# Side-chain swaps in a minibinder against ribosomal protein eL30

The binder covers a surface of loops and short helical stretches on large ribosomal subunit protein eL30 from Methanosarcinales. This patch offers an exposed phenylalanine, several charged side chains, and backbone groups open to hydrogen bonding.

Target sequence: MDIDLNKVLRNVVKTGTVFIGSKQTIKAVDNQKAKVVILSSNCPKDIEDRIAGKVPLINYPGIGIELGTTCDKPFSIAAMAVIEPGESDIMAVKAQ

Starting minibinder, 91 residues: MRERILRYFERAMRYAVKEGDAEMFFDAVIDYAYEIEEELEEIERAYDEFMENFKREYGGKGPIADRILRELEELRDEILEAFEEIRERLQ

Predicted starting complex, target first:
Amino acid sequence: MDIDLNKVLRNVVKTGTVFIGSKQTIKAVDNQKAKVVILSSNCPKDIEDRIAGKVPLINYPGIGIELGTTCDKPFSIAAMAVIEPGESDIMAVKAQ
Amino acid sequence: MRERILRYFERAMRYAVKEGDAEMFFDAVIDYAYEIEEELEEIERAYDEFMENFKREYGGKGPIADRILRELEELRDEILEAFEEIRERLQ
Repeated sequence: MDIDLNKVLRNVVKTGTVFIGSKQTIKAVDNQKAKVVILSSNCPKDIEDRIAGKVPLINYPGIGIELGTTCDKPFSIAAMAVIEPGESDIMAVKAQ
Repeated sequence: MRERILRYFERAMRYAVKEGDAEMFFDAVIDYAYEIEEELEEIERAYDEFMENFKREYGGKGPIADRILRELEELRDEILEAFEEIRERLQ
């Protein structure tokens, strides 16, 4: 069974605690609060470089506006941080 | 292009005001600029226009409105720095 990443993301946003946006994500990583980070397919390399190696990364296959729509937000998301997974299976998603 | 960018800012601001979080608006602007980097100049002009309109519409309307405007002004240098970082990447 493949994990439906869109369903998992909707669940972590609904039941867990997430920080949304590239700036908030970097702050969460720097403060050692982020358990995993999700990056859009078009997230800038320099943003990824500031996070890589510090926490597991999940690469979302869509661009930022698609990640925003999946998370039911009316704006683009280049990066988001999971602080608490809640009832979601987000921690079971293969990370890099 | 300008009108689409302004509508995006309006949606993001409405959401940020609903959540009481001015910083959410700035993240939405920055992440949008990352997504359409080739249109940076239009984003910058739209941002200036949007903020002038927002300030004119809400300035002096009460302590809550003034606080939100103050927070957005405090974050202004940060967003301008982000725009410059994007510009440098585009060469």

In the binder's first helix, Y8, A12 and Y15 gather around target F75. The second helix adds A28 to that cluster, sets E23, D27 and D31 along target residues 21–24, rests Y34 against target P44 and I47, and extends E35 toward target G64, I65 and S76. From the fourth helix, E78 and R89 form salt bridges with target K23 and D46, respectively.

All structures and binding outcomes here are computer predictions, not measurements. Each variant is made from, and compared with, the best design so far, called the template.

## 1. M24V/E85R

With M24V/E85R, the modelled interaction gets stronger. M24, in the second helix, has no stable contact, whereas the compact valine sits against target F75. Position 85, in the fourth helix, makes no lasting contact before or after. The added hydrophobic contact may explain the gain, but neither swap is tested alone. This variant becomes the template.

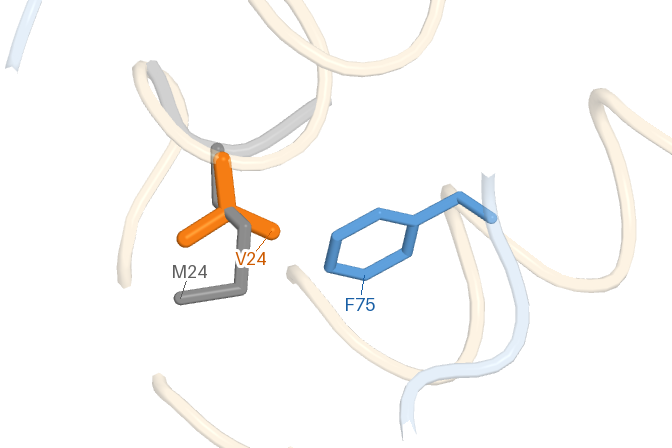
M24V beside target F75, with the old side chain gray, the new one orange and the target blue. Each close-up shows one of several predicted models, with close polar atoms joined by dashes; the text counts only contacts that most of the models share.

## 2. D27L/D31G

D27L/D31G is predicted to diminish binding sharply. In the template, D27 hydrogen-bonds to the backbone of target K23 and Q24, and D31 to target S22 and the A78 backbone. Neither replacement has a side chain that can form such bonds, and the variant cannot be placed reliably on the target.

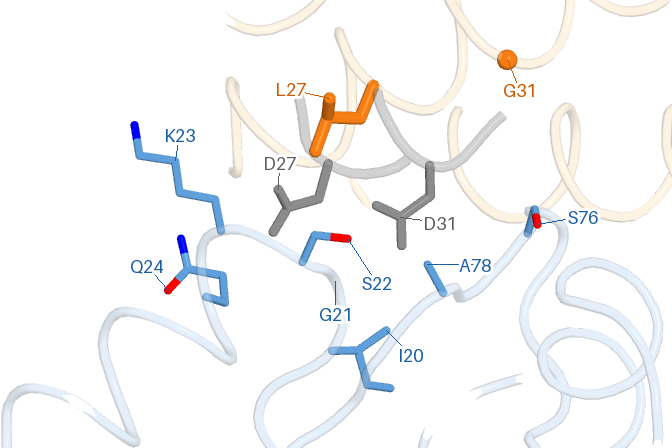
D27L/D31G overlaid on the template's pose, near target residues 20–24, S76 and A78.

## 3. D31V

The modelled interaction gets much weaker with D31V. Valine touches target S76 and A78 but gives up the aspartate's hydrogen bonds to S22 and A78. Binder D27 picks up bonds to target S22, while binder Y15 and E23 lose contacts. Nonpolar contact appears to be a poor substitute at this polar site.

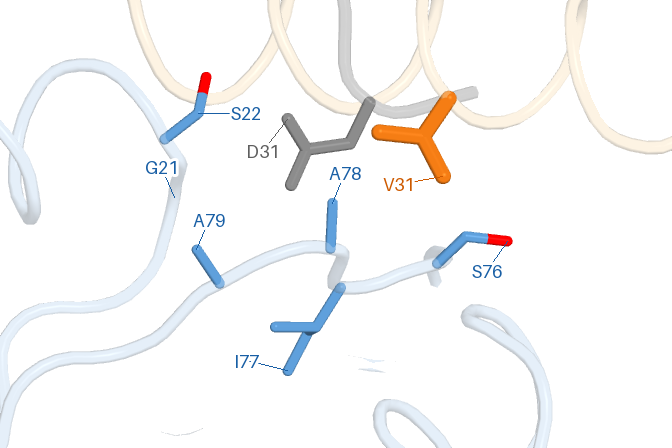
D31V among target G21, S22 and residues 76–79.

## 4. D27N

D27N weakens the modelled interaction. Asparagine stays against target G21, but its backbone bonds shift from target K23 and Q24 to S22 and K23. These residues begin a helix, where free backbone NH groups generally favor a negative charge, so the neutral amide probably fits less well.

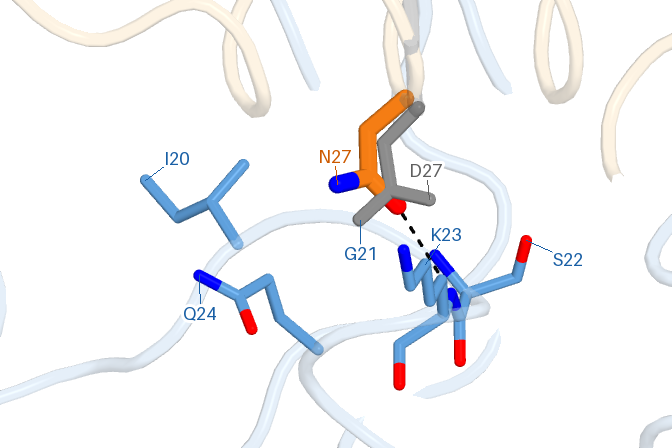
D27N beside target residues 20–24.

## 5. Y15D/A28I

Predicted binding falls steeply with Y15D/A28I, and no dependable complex emerges. Aspartate removes a tyrosine that lies across target K73, P74 and F75 and hydrogen-bonds to K73. Isoleucine adds bulk where the small A28 already meets F75. Lost contact, crowding or both could be responsible.

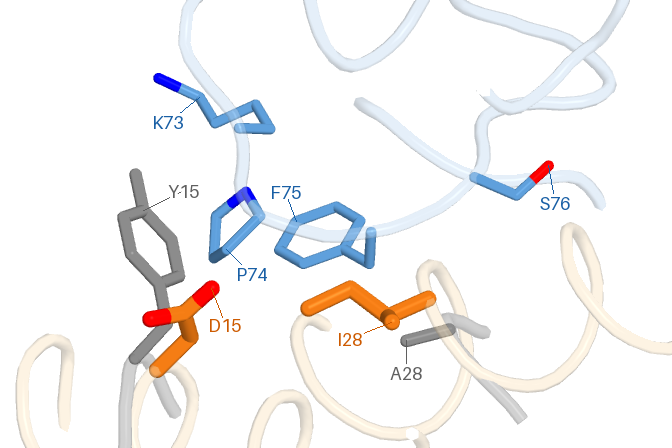
Y15D/A28I overlaid on the template's pose, with target residues 73–76.

## 6. Y8F/R11E

Y8F/R11E makes the modelled interaction far weaker, leaving the binder's position uncertain. Phenylalanine retains the ring that meets target F75 but lacks the hydroxyl for bonding to the S76 backbone. Binder R11 only grazes target P74, yet its charge reversal may also contribute.

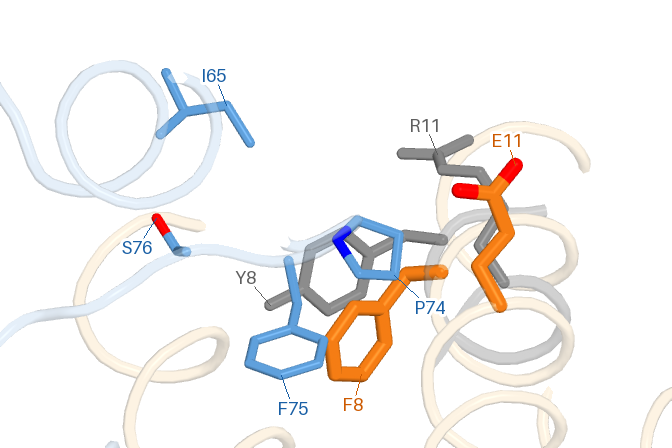
Y8F/R11E near target I65, P74, F75 and S76.

## 7. E35Y

A large loss of predicted binding follows E35Y. The template's glutamate hydrogen-bonds to target N42 and S76 and to the backbone of G64 and I65. A bulky ring with a single hydroxyl probably cannot reproduce this network, and the variant has no well-defined bound position.

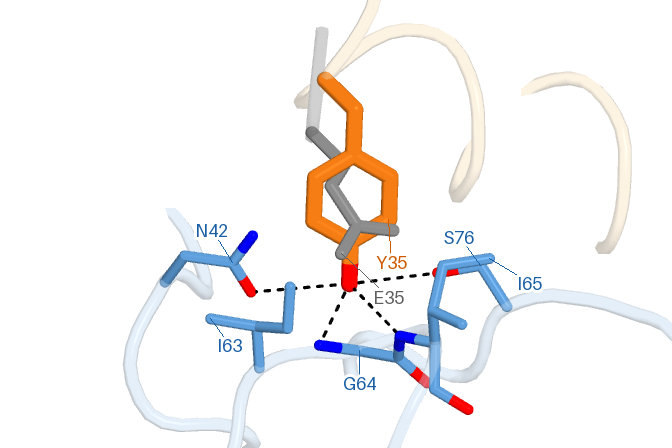
E35Y among target N42, I63, G64, I65 and S76.

## 8. D27L

On its own, D27L is predicted to diminish binding greatly. Leucine branches like aspartate but offers no hydrogen-bond acceptor to the target K23 and Q24 backbone. The modelled complex becomes unreliable even with binder D31 intact.

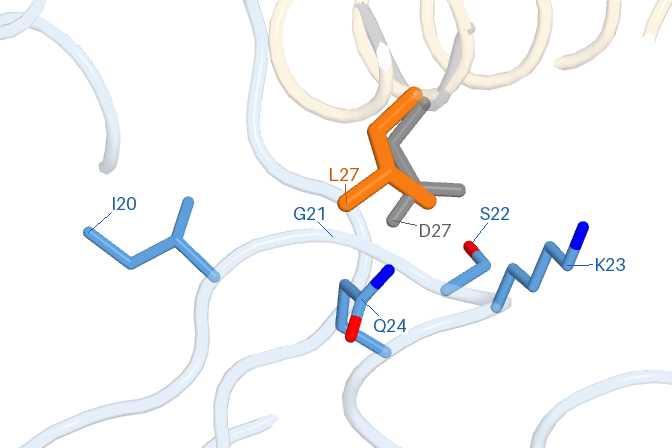
D27L overlaid on the template's pose, beside target residues 20–24.

## 9. R11F/A12N

With R11F/A12N, the modelled interaction gets much weaker and no convincing arrangement remains. In the template, R11 brushes target P74 and A12 fits against F75. A larger, polar residue at position 12 may disturb that hydrophobic fit, although its effect cannot be separated from losing the arginine.

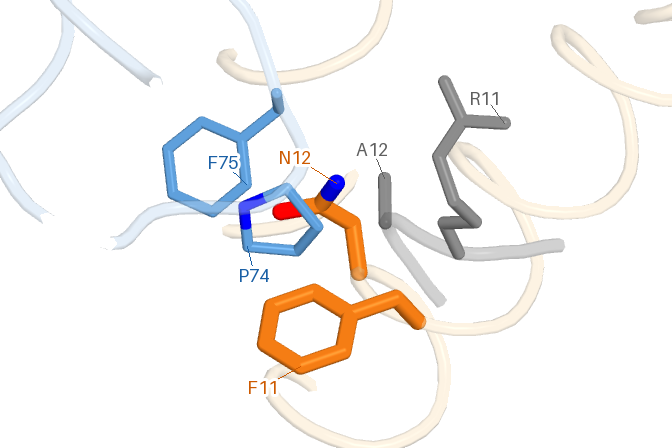
R11F/A12N next to target P74 and F75.

## 10. E78K

E78K strongly reduces predicted binding. The salt bridge to target K23 disappears, and the new lysine finds no stable partner. Binder E23 and D27 also lose bonds to K23, which now lies near the similarly charged binder R85. The charge reversal seems to unsettle the acidic surroundings of this target lysine.

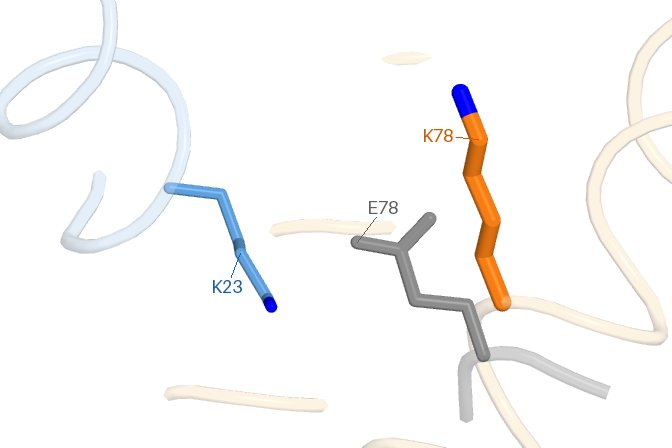
E78K with target K23.

## 11. D27F

The modelled interaction is far weaker with D27F, and the binder's placement is unresolved. A large nonpolar ring replaces the carboxylate that bonds to the target K23 and Q24 backbone. Asparagine costs less than leucine or phenylalanine here, suggesting that both hydrogen bonding and charge matter.

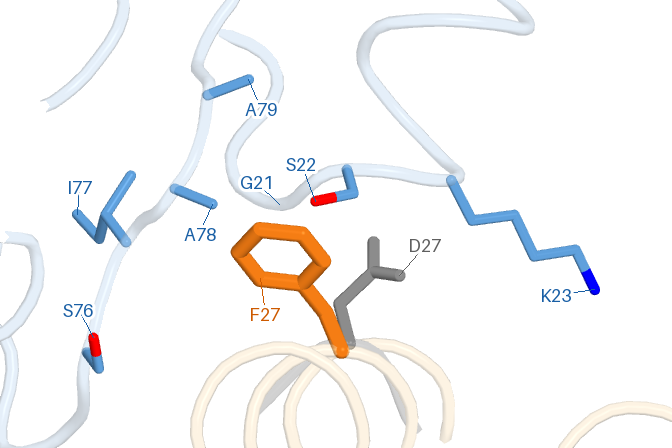
D27F overlaid on the template's pose, with target residues 21–23 and 76–79.

## 12. V24I

V24I leaves predicted binding essentially unchanged. Both branched side chains rest on target F75, so the extra carbon appears to be tolerated without adding anything useful. The template keeps valine.

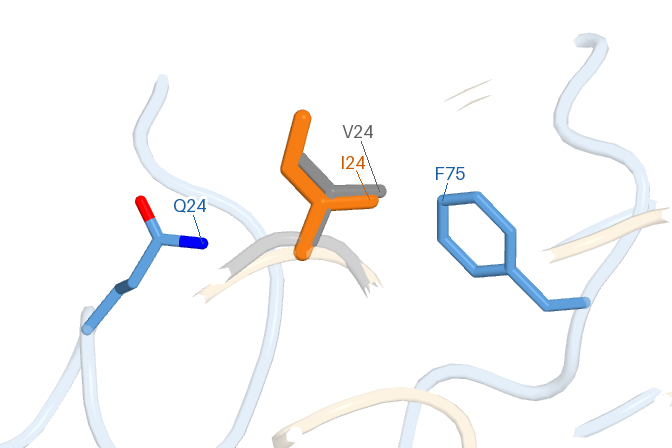
V24I near target Q24 and F75.

## 13. E78R

E78R is predicted to diminish binding severely, and it yields no trustworthy complex. Like lysine, arginine puts a positive charge where glutamate pairs with target K23. The two results together suggest a need for an acid at this position.

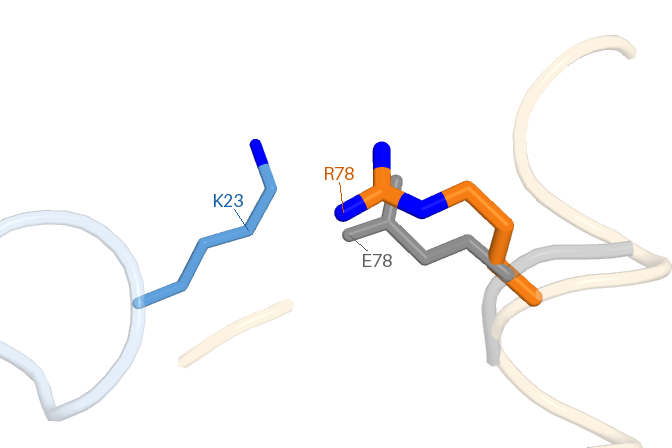
E78R with target K23.

## 14. Y34W

Y34W is predicted to boost binding. Tyrosine lies against target P44 and I47, while tryptophan keeps P44 and meets D46 in place of I47. Aromatic rings often stack well on proline, and the broader indole may cover this edge of the site better. W34 joins the template.

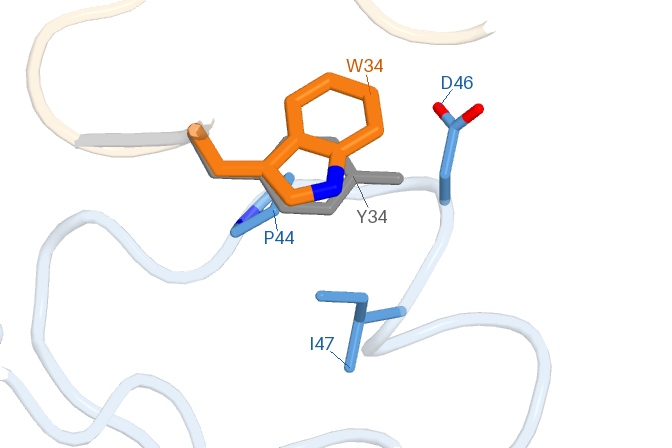
Y34W beside target P44, D46 and I47.

## 15. Y8W

The modelled interaction gets much weaker with Y8W, which leaves the binding geometry in doubt. Tyrosine both touches target F75 and bonds to the S76 backbone. Tryptophan is larger and holds its hydrogen-bond donor elsewhere, so it probably cannot fill both roles.

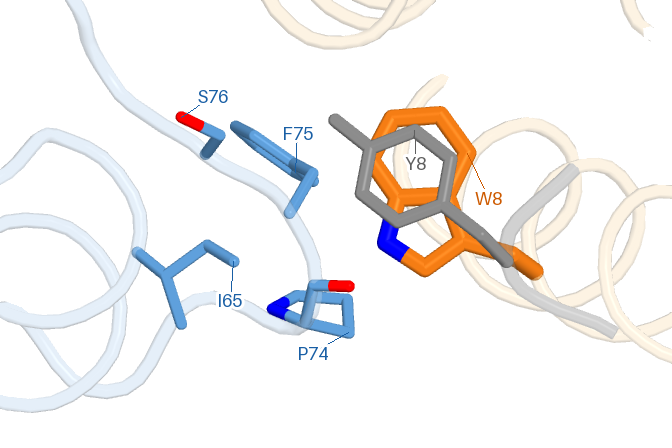
Y8W near target I65, P74, F75 and S76.

## 16. R89H

R89H strengthens the modelled interaction. The arginine's salt bridge to target D46 is lost, histidine makes no persistent contact, and binder R85 comes close to the similarly charged target R50. These contacts do not explain the gain. H89 is carried forward in the template.

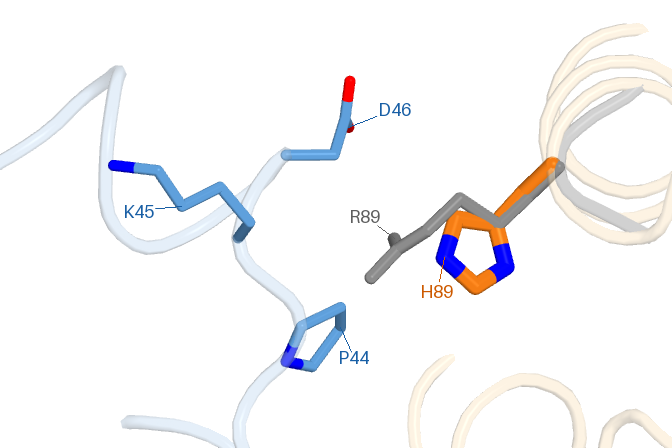
R89H near target P44, K45 and D46.

## 17. Y8W

Repeated on the template containing H89, Y8W again causes a large drop in predicted binding. No credible complex forms once the tyrosine that engages target F75 and S76 is replaced, which supports a local misfit.

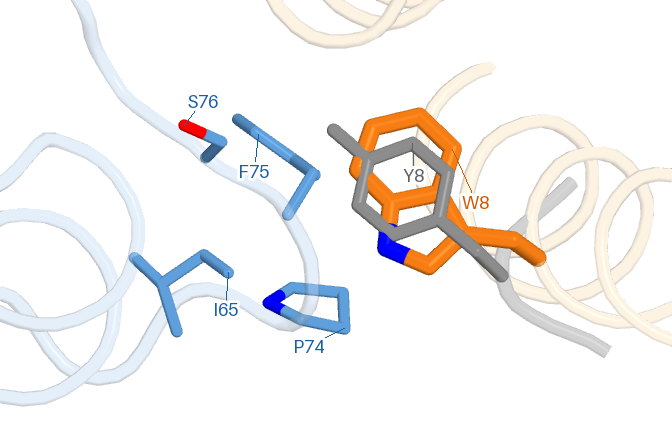
Y8W in the updated template, with target I65, P74, F75 and S76.

## 18. I30L

Predicted binding holds about level with I30L. Either side chain at this second-helix position only skims target S22, so exchanging the isomers probably changes little. The template retains isoleucine.

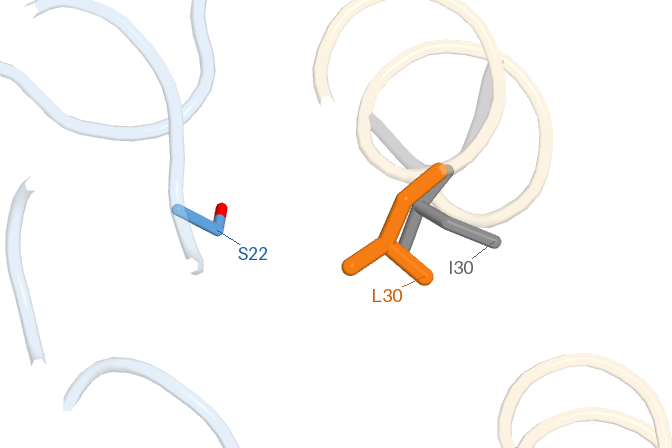
I30L beside target S22.

## The final design and what eL30 favors

The best design is variant 16, which carries M24V/Y34W/E85R/R89H and is predicted to bind far more strongly than the start.

Final sequence: MRERILRYFERAMRYAVKEGDAEVFFDAVIDYAWEIEEELEEIERAYDEFMENFKREYGGKGPIADRILRELEELRDEILEAFERIREHLQ

Its interface is modelled with confidence. Binder R85 now supplies the salt bridge to target D46, although it remains close to target R50.

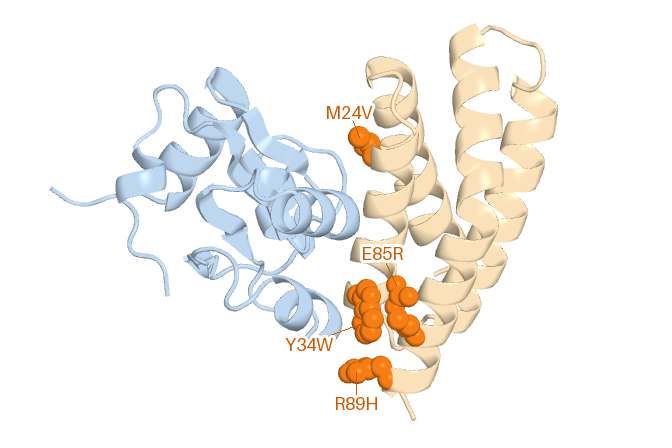
The final complex, with the target pale blue, the binder pale orange and the side chains changed from the start as orange spheres.

The predictions favor acidic binder residues facing the target's polar groups: D27 and D31 at the helix beginning at target S22, E35 by target N42, G64, I65 and S76, and E78 opposite target K23. Around target F75, they favor a close-fitting hydrophobic cluster, with tyrosine at binder position 8 and valine or isoleucine at 24. Binder Y15, A12 and A28 complete that cluster, though they are tested only in paired swaps. Near target P44, tryptophan is preferred to tyrosine at binder position 34, and position 89 needs no salt bridge of its own.

The swaps to avoid, by these predictions, are those that remove the carboxylates at binder positions 27, 31 or 35, put a positive charge at 78, or enlarge the ring at 8.